# Substitutions in a minibinder against an AcrR-family regulator

The target was a DNA-binding transcriptional regulator of the AcrR family.

Target sequence: MSEIVGLANVPRAASSRFAAIGKLGCPVSTVTRRGAGREAAICQAVVELLNETSYESVTMDAVAARAKASKATIYRRWSNKNDLVVDALRRVFEGMDDVLIDTGSLRDDIVARMQRQLQDPVLLSANTAALKSLVYAASDDEAFAASLRETLRDAQFAALQGLLDRAFRRGEVRRPVDAALVFEVAQAQFCARTGVDAKCVDAGYVQHLVDDVLMPVIRHAGAIPTS

Starting binder: MSAEEELRRLLEELERSGEADPEIVERMLRVMMGADFDEISDDLFIRAVRFLVEHGLPQQANIVVVDHFFEVWEYLLYGRRRRRRR

Structure prediction before any mutation:
């Protein structure tokens, strides 16, 4: 029985440069749009365009056309494309915690999240290219680069913090756990695995990392003294 | 020779033969792992990853892509380039 699970499971939005790495192209929720402002529609159009093309190809004209809004309406709220893109990304990340993965088990949720992000190398490489285009767009605009970096950092921690907070509210862990610590431990282990040891990150390694490193840290972590 | 030129040459040789010659693949992986994330164009990197997957080398694709991804994230999160000669 042969099965190429990682290659066969690419979502229909898999052509999206952002789809696998945290739902940057999060689906439009008709519930969240009831009475929602024109601003939410405009931000969603930005995310859709970023998922379809490069940052440089996203224009205020293209956003206006996609969102079915006038450019005057858009400029009333956002002074330029960079401000709009940062705000659009912030809204996507603020909406992610309730949608993706909630099995009732913190361990299973972390494993599933990591495996989803890592299951398709071609898709992951495309999503990485999309992130790089934002880096390049920010290279001559330090204020934009700082805003983008802050937004992406906040989003990374917010999603993981949501999983941890739900596990605490369920009584699965005895105290609140800082997502930044968990993320930093995981990132260090992935970097060592691929960059130093030149070994792949497969499903077995993800389970090992979660069971033998992350969960022990999470279950016994407390407030880490600032020093 | 730049990392872009070397990767292109190695990948084109593999594409012409249609076979994943282990020695050439190993050299290609070393170039991809050794380059800073901005030394190789996105189109060429993705083309190399696609070749690896299509020729039954998904583990090798995983290694280079995951390493590349975290290099970019490290720069995005901390403003830090990994680039070190070892």
């Amino acid at each position: 029985m042969s099965e190429i699970v990682g290659l066969a499971n690419v979502p229909r939005a898999a052509s999206s440069r952002f789809a696998a790495i945290g739902k940057l192209g999060c689906p439009v929720s008709t519930v969240t749009r009831r009475g929602a402002g024109r601003e939410a529609a405009i931000c969603q159009a930005v995310v859709e365009l970023l998922n379809e093309t490069s940052y440089e190809s996203v224009t205020m004209d293209a956003v206006a056309a996609r969102a079915k809004a006038s450019k005057a309406t858009i400029y009333r709220r956002w002074s330029n494309k960079n401000d709009l893109v940062v705000d659009a990304l912030r809204r996507v990340f603020e909406g992610m915690d309730d949608v993706l993965i909630d099995t009732g088990s913190l361990r299973d949720d972390i494993v599933a999240r990591m495996q989803r992000q890592l299951q398709d190398p071609v898709l992951l490489s495309a999503n990485t290219a999309a992130l790089k285009s934002l880096v390049y767009a920010a290279s001559d605009d330090e204020a934009f680069a700082a805003s983008l970096r802050e937004t992406l950092r906040d989003a990374q921690f917010a999603a993981l913090q949501g999983l941890l907070d739900r596990a605490f509210r369920r009584g699965e862990v005895r105290r609140p756990v800082d997502a930044a610590l968990v993320f930093e431990v995981a990132q260090a282990q992935f970097c060592a695995r691929t960059g130093v040891d030149a070994k792949c990150v497969d499903a077995g390694y993800v389970q090992h990392l979660v069971d033998d490193v992350l969960m022990p840290v999470i279950r016994h972590a407390g407030a880490i003294p600032t020093s | 020779m730049s990392a872009e030129e070397e990767l292109r040459r190695l990948l084109e040789e593999l594409e012409r033969s249609g076979e994943a010659d282990p020695e050439i693949v190993e050299r290609m992986l070393r170039v991809m792992m050794g380059a800073d994330f901005d030394e190789i164009s996105d189109d060429l990197f993705i083309r190399a990853v696609r070749f690896l997957v299509e020729h039954g080398l998904p583990q090798q694709a995983n290694i280079v892509v995951v390493d590349h991804f975290f290099e970019v994230w490290e720069y995005l999160l901390y403003g830090r380039r990994r680039r070190r000669r070892r």

All structures and binding changes here came from computational predictions for each variant, and none was measured.

## 1. Candidate V65I

V65I, in the binder's fourth helix, ranked about level with the starting design. Isoleucine adds one carbon to valine's branched side chain, and it lay against the same target residues: Pro121, Leu124 and Ser125. The extra carbon apparently fitted without finding a new partner. The starting design remained the template for further substitutions.

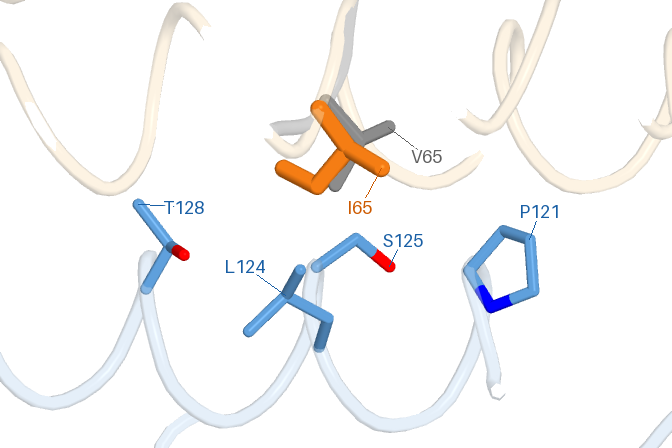
V65I beside target Pro121, Leu124, Ser125 and Thr128, with the old side chain gray, the new one orange and the target's residues blue. Dashes in these pictures mark polar contacts in a single prediction; the text goes by what most predictions agree on, which may be fewer bonds.

## 2. Candidate R50E, V66L

With R50E and V66L together, the modelled interaction got stronger. In the binder's third helix, Glu50 reversed the charge but kept arginine's contact with target Val122. In the fourth, Leu66 retained target Val201 and exchanged Thr194 for Leu118, a nonpolar partner suited to its longer reach. Binder Asn62 also moved its hydrogen bond from the backbone of target Val201 to that of Leu118. Either substitution could have supplied the gain, and both entered the template.

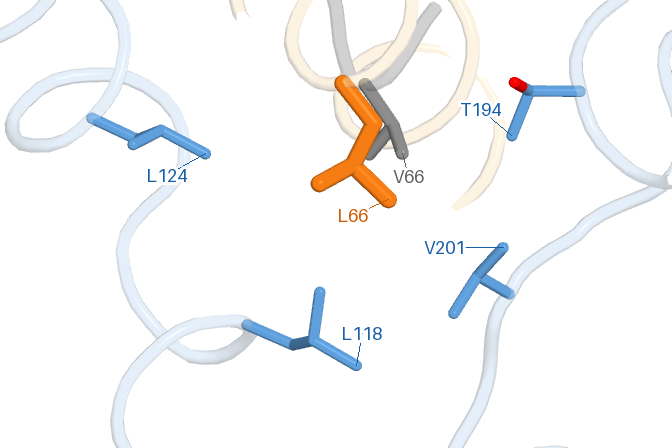
V66L with target Leu118, Leu124, Thr194 and Val201.

## 3. Candidate F45Y, L76I

Predicted affinity decreased with F45Y and L76I. Binder position 45, in the third helix, only grazed target Ser125 with either ring. Late in the fourth helix, Ile76 kept target Val135 but traded Leu131 for Leu152, and elsewhere the binder's hydrogen bonds to target Lys132 and Leu118 thinned out. Isoleucine branches closer to the backbone and may have fitted less well, though the tyrosine could also have contributed. The template was kept.

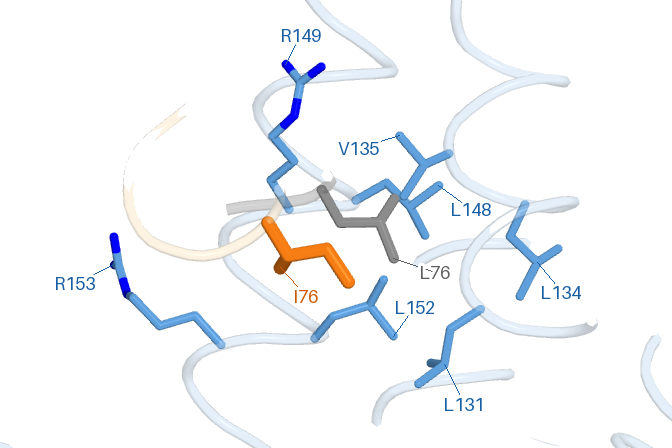
L76I among target Leu131, Val135, Leu148, Arg149 and Leu152.

## 4. Candidate E50M, N62M

E50M with N62M was computed to be highly unfavorable. The binder docked differently, with Met50 against target Phe18 instead of Val122. Asn62 had touched target Leu118 and Pro121 and hydrogen-bonded to the Leu118 backbone, whereas Met62 lay among Met114, Leu118 and Val206. Exchanging a polar amide for a long nonpolar chain may have removed an anchor, but the two effects could not be separated. Neither substitution was carried forward.

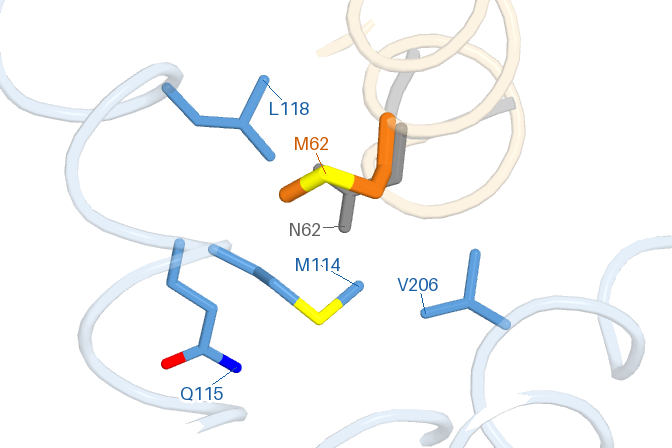
N62M with target Met114, Gln115, Leu118 and Val206, the old binder overlaid on the new pose.

## 5. Candidate D42S

D42S, in the binder's third helix, increased predicted affinity. Asp42 had touched target Ala129 and formed a salt bridge with Lys132; serine kept the first contact and gave up the charge pair. Meanwhile binder Phe69 and Trp73 reached target Phe93, and binder Val49 met Ser125. Exposed salt bridges often contribute little because water competes for both charges, and the smaller, neutral residue may have let the helices settle better. This candidate became the template.

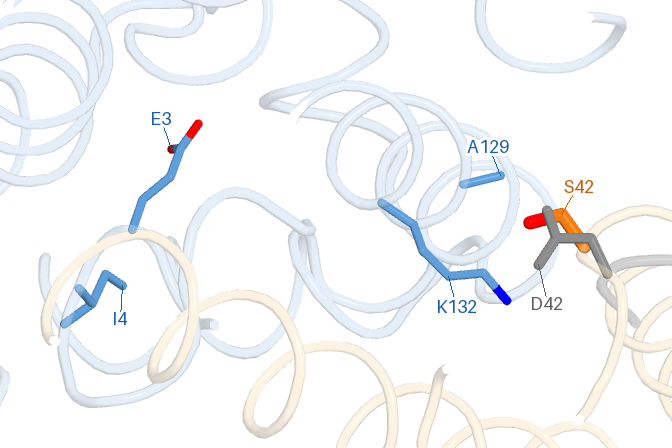
D42S with target Glu3, Ile4, Ala129 and Lys132.

## 6. Candidate V49Q

The modelled interaction got much weaker with V49Q. Binder Val49 had nestled against target Pro121, Val122 and Ser125, but glutamine merely brushed the last two. The binder slid, and its neighboring Ile46, Glu50 and Val53 lost contacts along the same stretch. A compact hydrophobic side chain seemed to suit this largely nonpolar patch far better than a long polar one. Valine stayed.

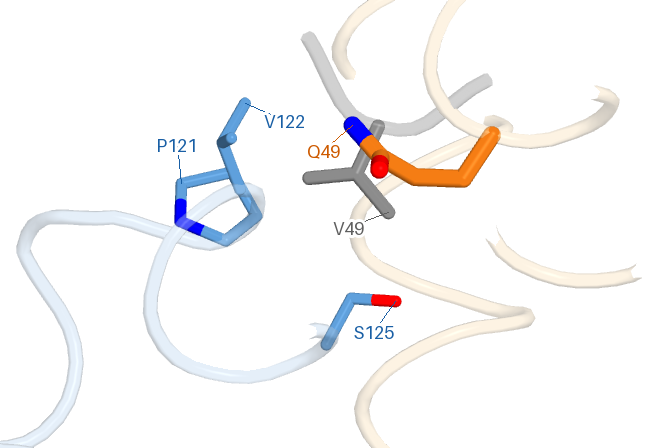
V49Q facing target Pro121, Val122 and Ser125.

## 7. Candidate E50F

E50F ranked lower than the template. Like glutamate, phenylalanine touched target Val122, so the ring gained no new partner. Binder Asn62 switched its hydrogen bond from the target's Leu118 backbone back to Val201, and binder Phe69 lost target Phe93. The bulk may have disturbed the wider fit, although the local contact did not explain the drop. Glu50 was retained.

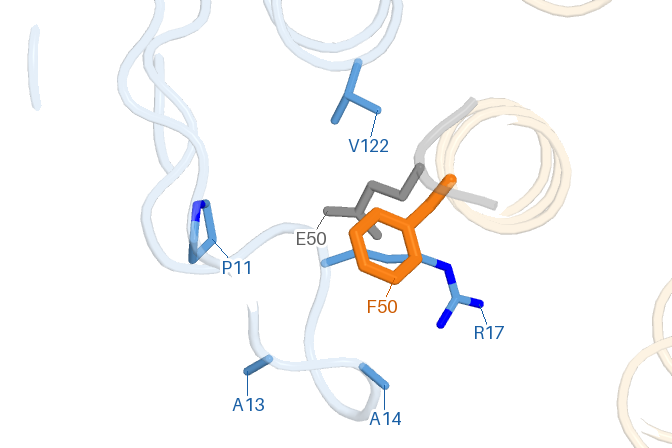
E50F with target Pro11, Ala13, Ala14, Arg17 and Val122.

## 8. Candidate V65I, R86Y

Combining V65I with R86Y was predicted to be severely damaging. Ile65 again met target Pro121, Leu124 and Ser125, while the binder's last residue had no lasting contact as either arginine or tyrosine. Binder Asn62 left target Leu118 and Pro121 for Cys200 and Val201, and binder Asp43 gained a salt bridge with target Arg17. V65I alone had been neutral on an earlier template, so the cause could have been the tail, the changed background or the combination. Both substitutions were dropped.

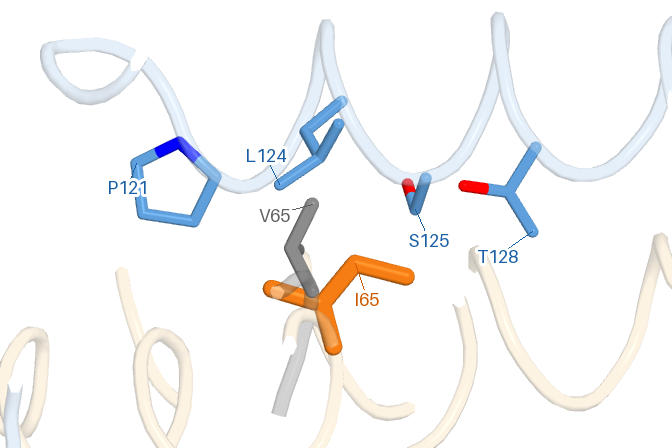
V65I alongside target Pro121, Leu124, Ser125 and Thr128.

## 9. Candidate R86S

R86S alone lowered predicted affinity. Neither residue at the tip of the binder's tail held a steady contact with the target. Elsewhere, binder Trp73 gained target Leu131 and binder Asn62 lost Pro121. The contacts offered no clear explanation, though both candidates that removed this positive charge had ranked lower. Arg86 stayed in the template.

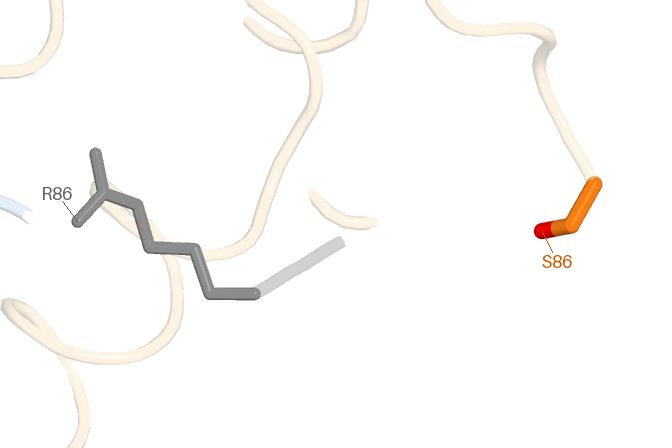
R86S, with the old binder overlaid on the new pose and no target residue near enough to show.

## 10. Candidate E74D, L76F

The pair E74D and L76F, both in the binder's fourth helix, was computed to be unfavorable. The shorter Asp74 preserved the hydrogen bond to target Gln187. Phe76 kept leucine's partners, target Val135 and Leu148, and added Leu131, Arg149 and Leu152, while binder Phe69 lost target Phe93. Broader contact at one position thus did not ensure a better ranking. The ring's shape or aspartate's poorer fit to a helix might have been responsible, and the template was unchanged.

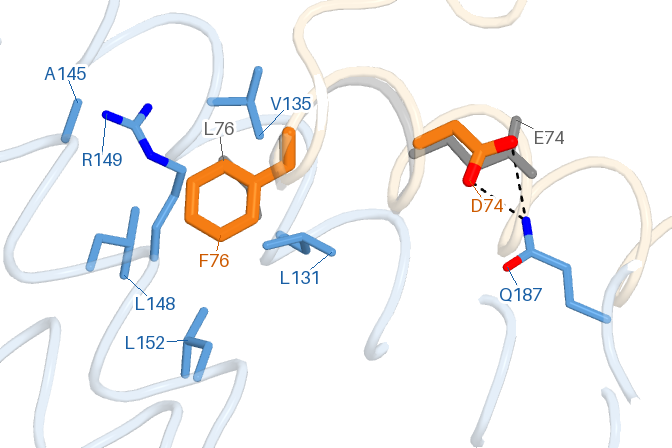
L76F and E74D with target Leu131, Val135, Leu148, Arg149, Leu152 and Gln187.

## 11. Candidate V65F

Predicted affinity fell sharply with V65F. Of valine's partners on the target, the ring kept Leu124, lost Pro121 and Ser125, and reached Leu7 instead. The binder moved, separating its Phe37, Ser42 and Ile46 from target Lys132, Ala129 and Ser125, respectively. A site that had once accommodated isoleucine apparently lacked room for an aromatic ring. Val65 was kept.

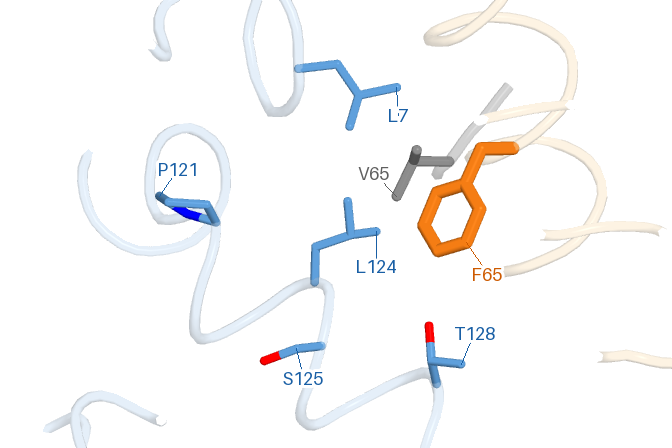
V65F with target Leu7, Pro121, Leu124, Ser125 and Thr128.

## 12. Candidate N62S, L66V

N62S and L66V weakened the modelled interaction. Ser62 hydrogen-bonded to the backbone of target Val201 instead of Leu118 and no longer touched Pro121. Val66 returned to its original partners, target Thr194 and Val201. Both shortened side chains had let go of target Leu118, which suggested that reaching it mattered, without showing which substitution cost more. The template kept Asn62 and Leu66.

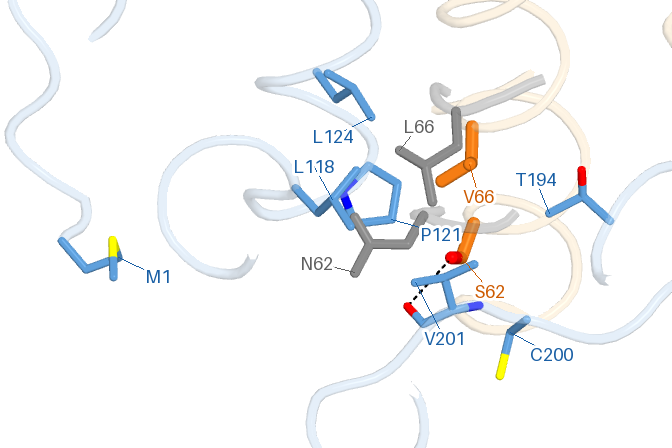
L66V and N62S with target Leu118, Pro121, Leu124, Thr194, Cys200 and Val201.

## 13. Candidate I63T, L77M

I63T with L77M, at opposite ends of the binder's fourth helix, was predicted to be advantageous. Thr63 kept isoleucine's contacts with target Thr194 and Cys200, gave up Lys199, and hydrogen-bonded to the Val201 backbone. A small hydroxyl-bearing residue plausibly suited this loop, whose backbone offered polar partners. The flexible Met77 kept target Arg149 and also reached Arg153. In addition, binder Asp67 formed a hydrogen bond with target Thr194, and binder Leu66 met Phe190. The credit could not be divided, and both substitutions joined the template.

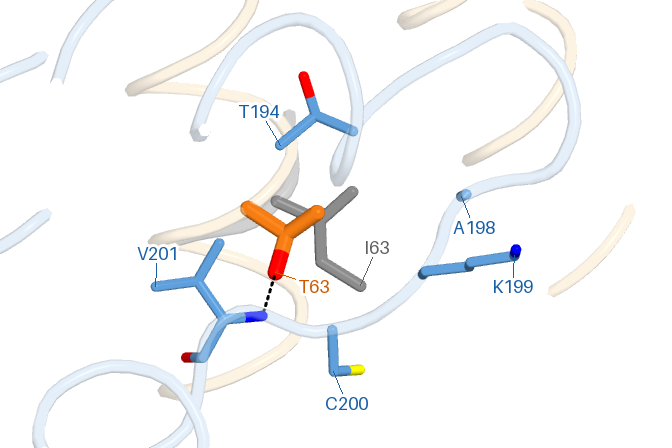
I63T with target Thr194, Ala198, Lys199, Cys200 and Val201.

## 14. Candidate F45H

F45H left predicted affinity about the same. Histidine, like phenylalanine, only skimmed target Ser125. Binder Phe37 and Asp38 lost contact with target Tyr136, while Phe37 picked up Val135. Position 45 seemed too peripheral for a more polar ring to matter, and the template stood.

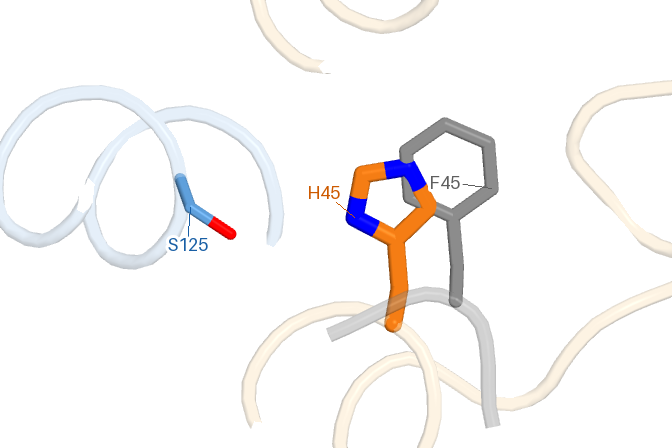
F45H near target Ser125.

## 15. Candidate Y75R

Y75R was predicted to be tolerated, with no clear gain or loss. Tyr75, in the binder's fourth helix, had rested against target Val135, which arginine hardly reached. Binder Phe37 gained contact with that valine and binder Asp38 hydrogen-bonded to target Tyr136, perhaps compensating. The substitution was not adopted.

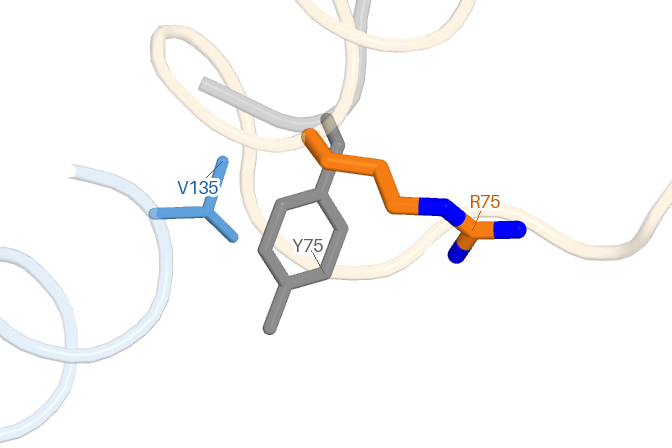
Y75R near target Val135.

## The final design and the target's preferences

Candidate 13 was the best overall, carrying D42S, R50E, I63T, V66L and L77M. It ranked far higher than the starting design, and its interface was predicted with confidence.

Final binder: MSAEEELRRLLEELERSGEADPEIVERMLRVMMGADFDEISSDLFIRAVEFLVEHGLPQQANTVVLDHFFEVWEYLMYGRRRRRRR

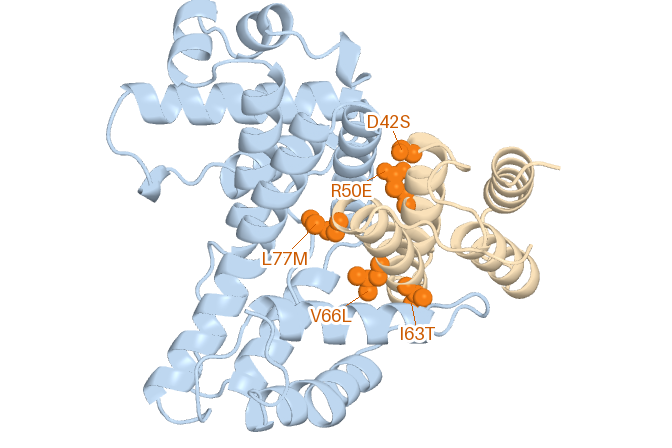
The whole final complex, with the target pale blue, the binder pale orange and the side chains that differ from the start as orange spheres.

The predictions favored compact hydrophobic residues at binder positions 49 and 65, against the target's helical surface from Pro121 to Ser125. At binder position 42, near target Ala129 and Lys132, they preferred a small neutral serine to a charged aspartate. Glu50 fared better than phenylalanine beside target Val122.

Around target Leu118 and the Val201 loop, the higher-ranked designs combined polar anchors with a nonpolar neighbor: binder Asn62 and Thr63 bonded to the target backbone, and Leu66 bridged Leu118, Phe190 and Val201. Farther along the helix, they had Leu76 against target Val135 and Leu148, and Met77 along Arg149 and Arg153. All these positions were varied only in pairs, so the individual preferences remained tentative. Binder Phe69, Phe70 and Trp73 formed an aromatic face toward target Leu131, Phe183 and Phe190 but were never substituted, while positions 45 and 75 each accepted a more polar residue.

The predictions argued most clearly against a long polar side chain at binder position 49 and aromatic bulk at 65 or 50. They also discouraged replacing Asn62, Leu76 or, for unclear reasons, the terminal Arg86.